Researcher: The target is the ribonuclease VapC from Verrucomicrobiota. Its site is a mostly helical surface, and the binder is a 124-residue nanobody.

Target sequence: MTLIDTSAWIEFFRRKGDPAIKQWVARLISAGEAAYCCPVGFELKVGARPQELSAIETGLSFATRLPVEPAIWDAAADRHRHLKQKGITVPSSDLLIALTAVQFRASLLCRDQHFELIRANTDLPELRIDYR

Starting binder sequence: QVQLVESVGGLVQPGDSLRLSCAASGPISRKYVYAWFRQVPGKEREFVSHIILADIAYYADSVEGRFTISRDSAKRTVYLQMNTLAPEDTAAYYCAATRVGRGSLIRAANYDSWGQGTLVTVSS

The two are predicted to dock like this:
């Protein structure tokens, strides 16, 4: 099972999105291995133009939706404070996404380096990143 | 459920091309996965191709680069263009669809609508 980050989903839905990401996400969907968490679904729907929402909702229906449990919110807050003490700033949603991937033992498909920073600087070696 | 009807298949020579069509009883919808499967007598149905979200296609390794799935919403039709046909492509070809996309789309058991099948024979 692979948890797909918001930036990778955007490339999948865009008509002129990165072809390599489109193919990778399509492969995960075809195998029944695609997942997203609730923060990712929220970000995609909030950012969608009205004409895009139906396609986003339909595409997400092919993936498993993973909840962010209450304890993950507290753990994400603690780790955000530790990163801030080290002078490292990452989006709060990335911490929720990373910890949810670990909880469900999912690999994480992403496009940016924030998740590598999180893994290296919050002692999260079990986070498996499928970086594109 | 959607009703699906395949075009007539055919007898062709190795290296030939053939286009199958699959007419749907209702509008072609983004909420449906449309797929082609094939079956050799005595074997289970084998995944060939599927298309999701109007234009995102996926292929079995054995046909990738030779076969193309497409759809035409105005004609309510899904197509399978089969190029460079070989004797191992001889099979009954089935059009399939499902509304529920959760789970593996390469498994026939996850499809709830089926055509009656059409025979494609690639001779010696």

Numbering is sequential along each chain and follows no antibody scheme. How do the two meet?

Modeller: Every structure and outcome here is computed, so real binding may differ. The binder's CDR2 loop sets Ile52, Leu53 and Ile56 against a hydrophobic patch that includes target Phe12, Ile29 and Phe62, and Val33 in CDR1 also meets Phe62. Binder His50, Tyr58, Ser104 and Leu105 surround target Ser30.

Researcher: The first step changes binder isoleucine 56, which rests on target Phe12, to phenylalanine. Is that likely to hurt the interaction?

Modeller: Yes, the predicted loss is large, so isoleucine stays. The variant cannot be placed reliably on the target, which leaves no contacts to interpret. The ring may be too bulky here.

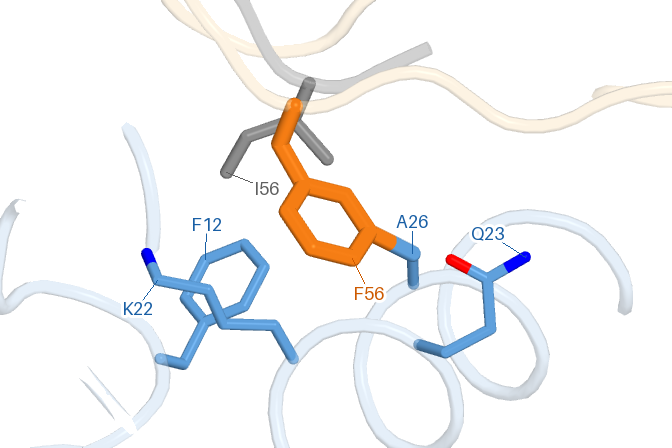
Isoleucine 56 to phenylalanine, with the old side chain gray, the new one orange, and target Phe12, Lys22, Gln23 and Ala26 blue. These views use one predicted model apiece and draw its polar contacts as dashes; the text goes by what most predictions agree on, which may be fewer bonds.

Researcher: Glycine 101 in CDR3 only grazes target Ser61 and Phe62. What happens to binding when it becomes asparagine?

Modeller: It is predicted to go up, and this becomes the working design. Asn101 lies against Phe62 and hydrogen-bonds to its backbone, while binder Leu53 trades target Phe12 and Gly59 for Phe13 and Ala55. An amide probably suits the exposed backbone here.

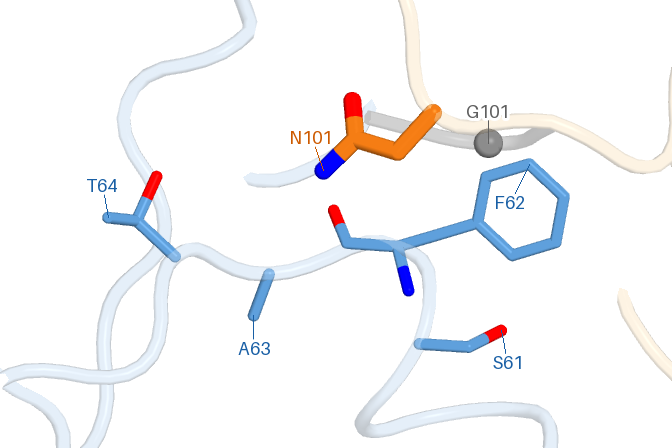
Glycine 101 to asparagine, with target Ser61, Phe62, Ala63 and Thr64.

Researcher: Binder Arg99 has only marginal contact with target Phe62. Does arginine 99 to proline leave binding intact?

Modeller: No, it impairs predicted binding and is dropped. Pro99 has no lasting contact, and binder Leu105 loses touch with Phe62. Proline's restricted backbone may bend CDR3 unfavorably.

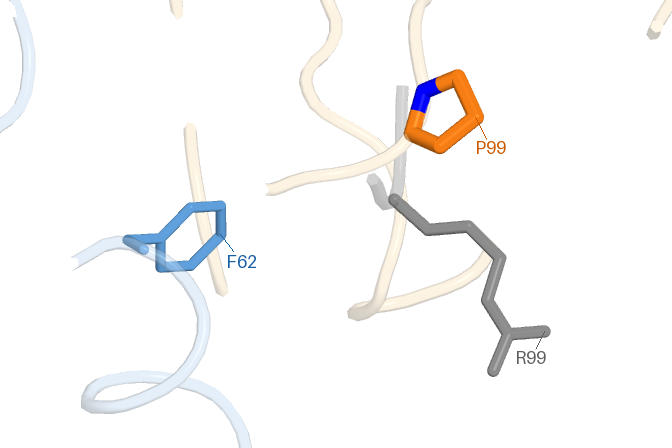
Arginine 99 to proline, with target Phe62.

Researcher: Suppose arginine 30 in CDR1, which skims target Ala55 and Thr58, becomes serine. What would happen to binding?

Modeller: It is expected to improve, and Ser30 joins the working design. The serine makes no consistent contact with the target, so the contacts don't explain the gain.

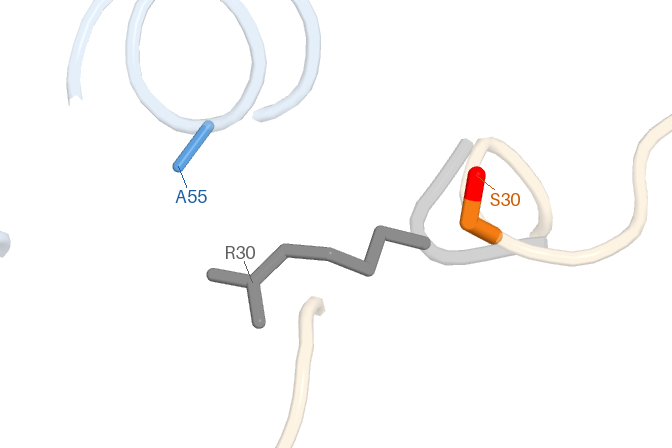
Binder arginine 30 to serine, with target Ala55.

Researcher: Say we combine leucine 53 to glutamate with isoleucine 56 to arginine in the binder. The leucine touches target Phe13, Ala55 and Thr58, and the isoleucine Phe12. Gain, loss or no real change?

Modeller: A large predicted loss, and neither is kept. No dependable bound arrangement emerges. Burying charges against a hydrophobic patch is probably costly, though the two effects cannot be separated.

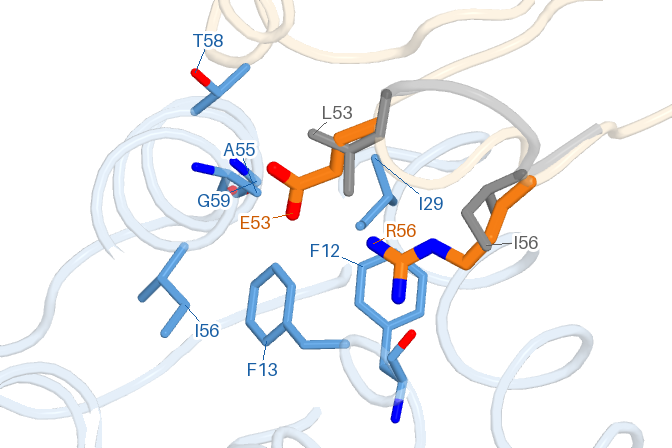
Binder leucine 53 to glutamate and isoleucine 56 to arginine, overlaid on the earlier design's pose, with target Phe12, Phe13, Ile29, Ala55 and Thr58.

Researcher: Lys31 in CDR1 brushes target Thr58 and Phe62. Is lysine 31 to arginine likely to hurt?

Modeller: No, the modelled interaction stays about the same, and lysine remains. Arginine settles more closely against Thr58, but exchanging one long, positive side chain for another seems to add little.

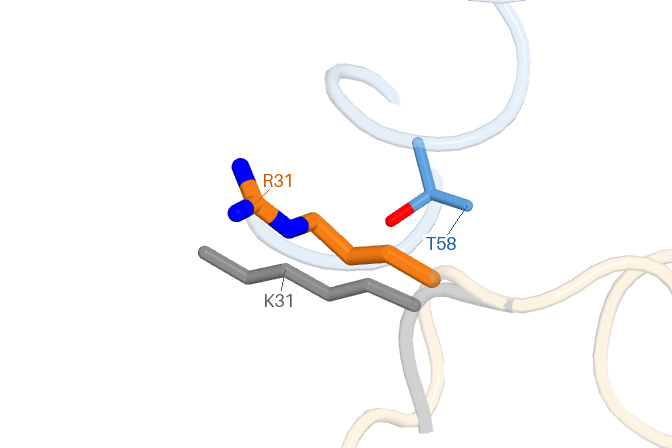
Lysine 31 to arginine, with target Thr58.

Researcher: Tyr58 in CDR2 lies against target Arg27 and Ser30. What happens to binding with tyrosine 58 to phenylalanine?

Modeller: It is predicted to stay put, so the working design keeps tyrosine. Phenylalanine meets the same residues, suggesting that the ring matters more than its hydroxyl.

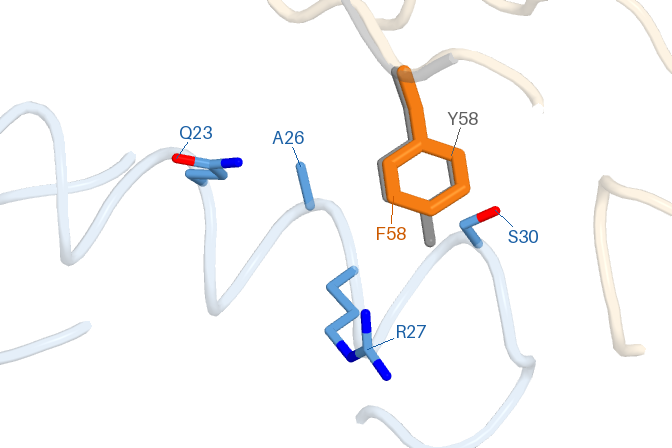
Tyrosine 58 to phenylalanine, with target Gln23, Ala26, Arg27 and Ser30.

Researcher: Binder Asn101 currently leans on target Phe62. Does asparagine 101 to isoleucine leave binding intact?

Modeller: No, computed binding weakens, and asparagine stays. Isoleucine still reaches Phe62, and binder Ile52 and Leu53 gain contact with it too. However, isoleucine's side chain cannot form hydrogen bonds, which may count for more here than added hydrophobic surface.

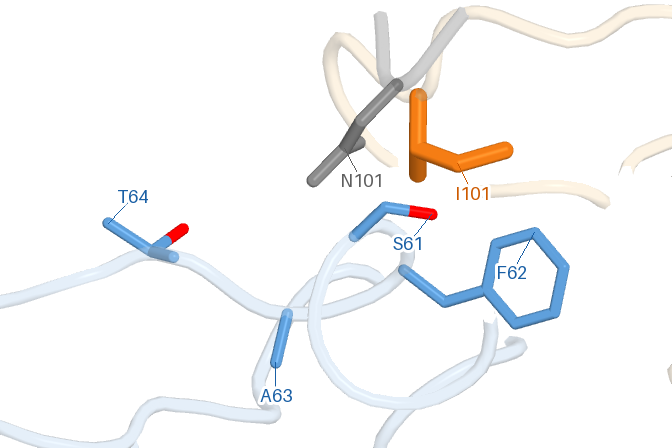
Asparagine 101 to isoleucine, with target Ser61, Phe62, Ala63 and Thr64.

Researcher: Suppose glycine 103 in CDR3, just within reach of target Ile29 and Gly32, becomes proline. What would binding do?

Modeller: It is predicted to weaken sharply, so glycine stays. Pro103 makes a backbone hydrogen bond with Gly32, but binder Ser104 loses target Ala31, and binder Leu105 loses Phe62. The rigid ring may distort the loop at a cost that the bond cannot repay.

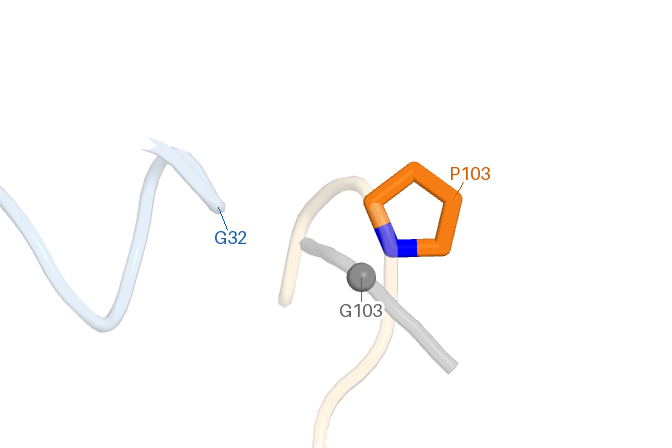
Glycine 103 to proline, with target Gly32.

Researcher: Binder Leu53 sits against target Phe13, Ala55 and Thr58. Is leucine 53 to methionine bad news?

Modeller: Yes, predicted binding falls, and leucine is retained. Methionine keeps Phe13 and Ala55 but loses Thr58, which binder Lys31 picks up. Its flexible, unbranched chain probably fits this patch less snugly.

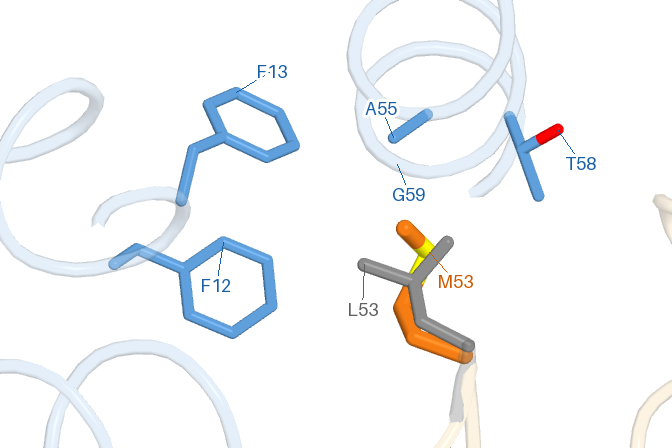
Leucine 53 to methionine, with target Phe12, Phe13, Ala55, Thr58 and Gly59.

Researcher: Say we change binder glycine 103, with its faint contact to target Ile29 and Gly32, to isoleucine. Gain, loss or no real change?

Modeller: A predicted loss, so it is discarded. Isoleucine merely brushes target Ile29, Ser30 and Gly32, while binder Asn101 comes away from Phe62. The branched side chain may shift the loop without finding useful contacts itself.

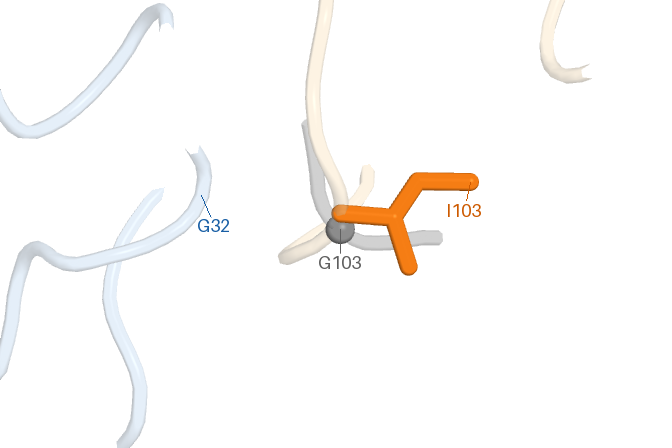
Glycine 103 to isoleucine, with target Gly32.

Researcher: Val33 in CDR1 contacts target Phe62. Is valine 33 to alanine likely to hurt the interaction?

Modeller: No, it is predicted to help, and Ala33 enters the working design. Alanine still meets Phe62, and binder Leu53 adds target Phe12 and Gly59 to its contacts. The smaller side chain may let CDR2 seat more fully.

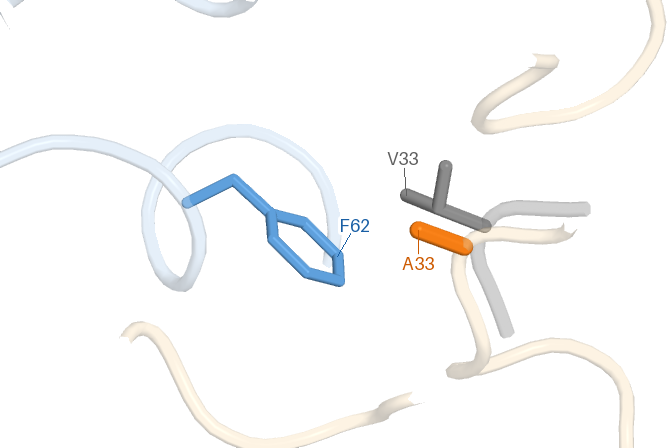
Valine 33 to alanine, with target Phe62.

Researcher: Binder Gly103 still just skims target Ile29 and Gly32. What happens to binding with glycine 103 to tyrosine?

Modeller: It drops steeply in the prediction, and glycine remains. Tyrosine only grazes the same residues. Binder Val100 and Arg102 gain target Phe62 and Ala63 respectively, but binder Asn101 loses Phe62, and Leu53 loses target Phe13 and Ala55. The loop probably needs glycine's small size or backbone freedom.

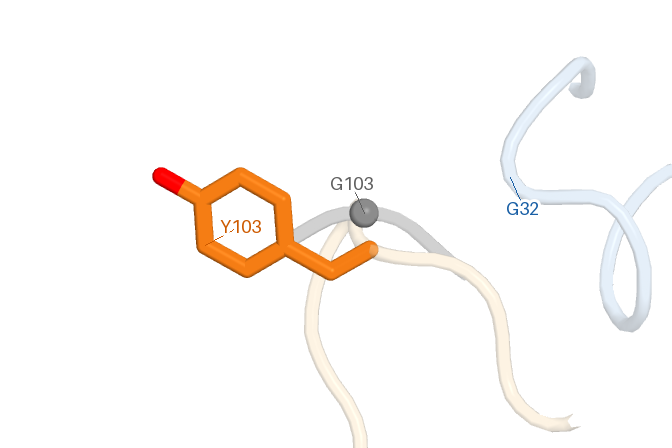
Glycine 103 to tyrosine, with target Gly32.

Researcher: This step pairs isoleucine 28 to glycine in CDR1 with valine 100 to glycine in CDR3. Neither old residue consistently touches the target. Does the pair leave binding intact?

Modeller: Yes, and it improves predicted binding, so both are carried forward. Gly28 has no stable contact, and Gly100 lightly touches target Ser61 and Phe62. Neighboring Asn101 gains a backbone hydrogen bond with target Ser61, contact with Ala63 and a hydrogen bond to Thr64. Added flexibility may let it settle there, but neither substitution can be credited alone.

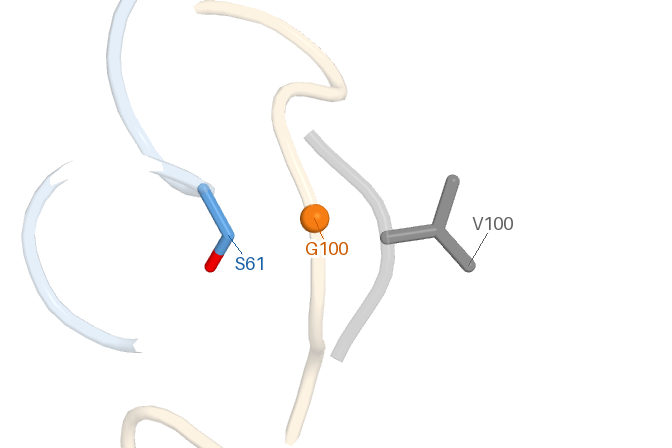
Valine 100 to glycine, with target Ser61.

Researcher: Binder Ile56 now touches target Phe12 and Ala26. Suppose isoleucine 56 to phenylalanine goes into this working design. What would happen?

Modeller: Binding is expected to weaken, so isoleucine stays. The ring keeps Phe12 and exchanges Ala26 for target Lys22, while binder Leu53 loses Phe12, Phe13 and Gly59. The extra bulk seems to dislodge its neighbor, which could also explain the first step.

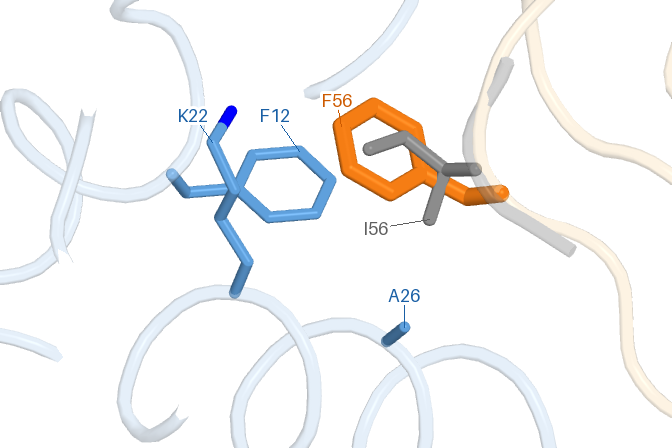
Isoleucine 56 to phenylalanine, with target Phe12, Lys22 and Ala26.

Researcher: Binder Leu53 now spans target Phe12, Phe13, Ala55, Thr58 and Gly59. Is leucine 53 to isoleucine bad news?

Modeller: Yes, the predicted loss is large, and leucine stays. Isoleucine loses only Ala55, and binder Ile52 and Leu105 even gain contacts, so the contacts hardly explain the size of the drop. As with methionine, shape may be the issue, since isoleucine branches closer to the backbone than leucine.

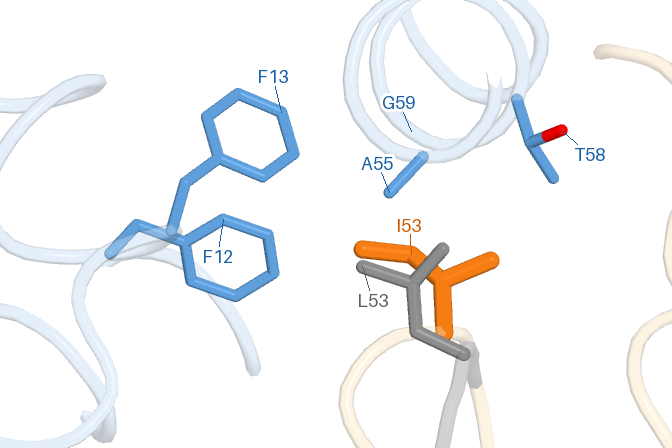
Leucine 53 to isoleucine, with target Phe12, Phe13, Ala55, Thr58 and Gly59.

Researcher: Ser104 in CDR3 hydrogen-bonds to the backbone of target Ser30 and touches Ala31. Say we change serine 104 to proline. Gain, loss or no real change?

Modeller: No real change is predicted, and serine is kept. Proline gives up that bond and lies against target Ala31 and Gly32. Binder Ile56 and Leu105 gain contacts, while Asn101 loses its hold on target Phe62, Ala63 and Thr64. These effects may cancel.

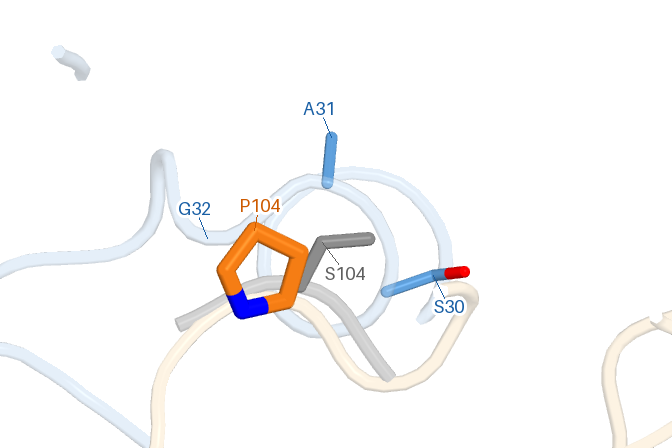
Serine 104 to proline, with target Ser30, Ala31 and Gly32.

Researcher: Binder Arg99 still only grazes target Phe62. Is arginine 99 to methionine likely to hurt?

Modeller: No, computed binding is about the same, and arginine stays. Methionine touches Phe62 just as lightly. The charge seems dispensable, which points to the backbone as the trouble with proline here.

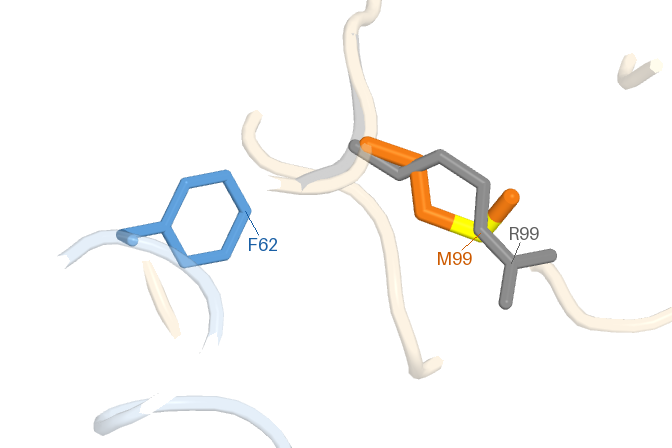
Arginine 99 to methionine, with target Phe62.

Researcher: Which design comes out best overall?

Modeller: The one carrying isoleucine 28 to glycine, arginine 30 to serine, valine 33 to alanine, valine 100 to glycine and glycine 101 to asparagine. It is predicted to bind far better than the start, with a confidently modelled interface.

Its sequence: QVQLVESVGGLVQPGDSLRLSCAASGPGSSKYAYAWFRQVPGKEREFVSHIILADIAYYADSVEGRFTISRDSAKRTVYLQMNTLAPEDTAAYYCAATRGNRGSLIRAANYDSWGQGTLVTVSS

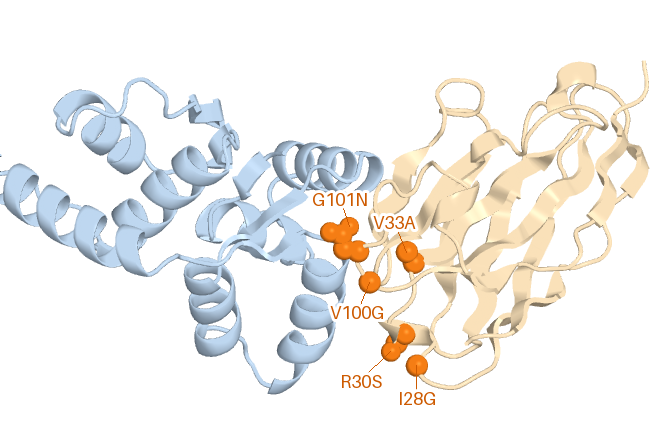
The whole final complex, with the target pale blue, the binder pale orange and the side chains that differ from the start as orange spheres.

Researcher: What does this target want from a binder?

Modeller: The predictions favor closely fitted aliphatic side chains on its hydrophobic patch. That means binder Leu53 against target Phe12, Phe13, Ala55, Thr58 and Gly59, binder Ile56 against Phe12 and Ala26, and a small alanine at binder position 33 beside Phe62. Binder Ile52 also covers Ile29 and Phe62, though no step varies it.

Around that patch, they favor hydrogen bonds. Binder Asn101 engages the target stretch from Ser61 to Thr64, more fully with the glycine pair at 28 and 100 present. Binder His50, Ser104 and the Leu105 backbone bond to target Ser30, although the Ser104 bond appears replaceable. Either tyrosine or phenylalanine serves at binder position 58, and serine is preferred to arginine at binder position 30.

The predictions argue against charging binder positions 53 and 56 together, replacing Leu53 even with methionine or isoleucine, and placing phenylalanine at 56, proline at 99 or isoleucine at 101. At position 103, they favor keeping glycine.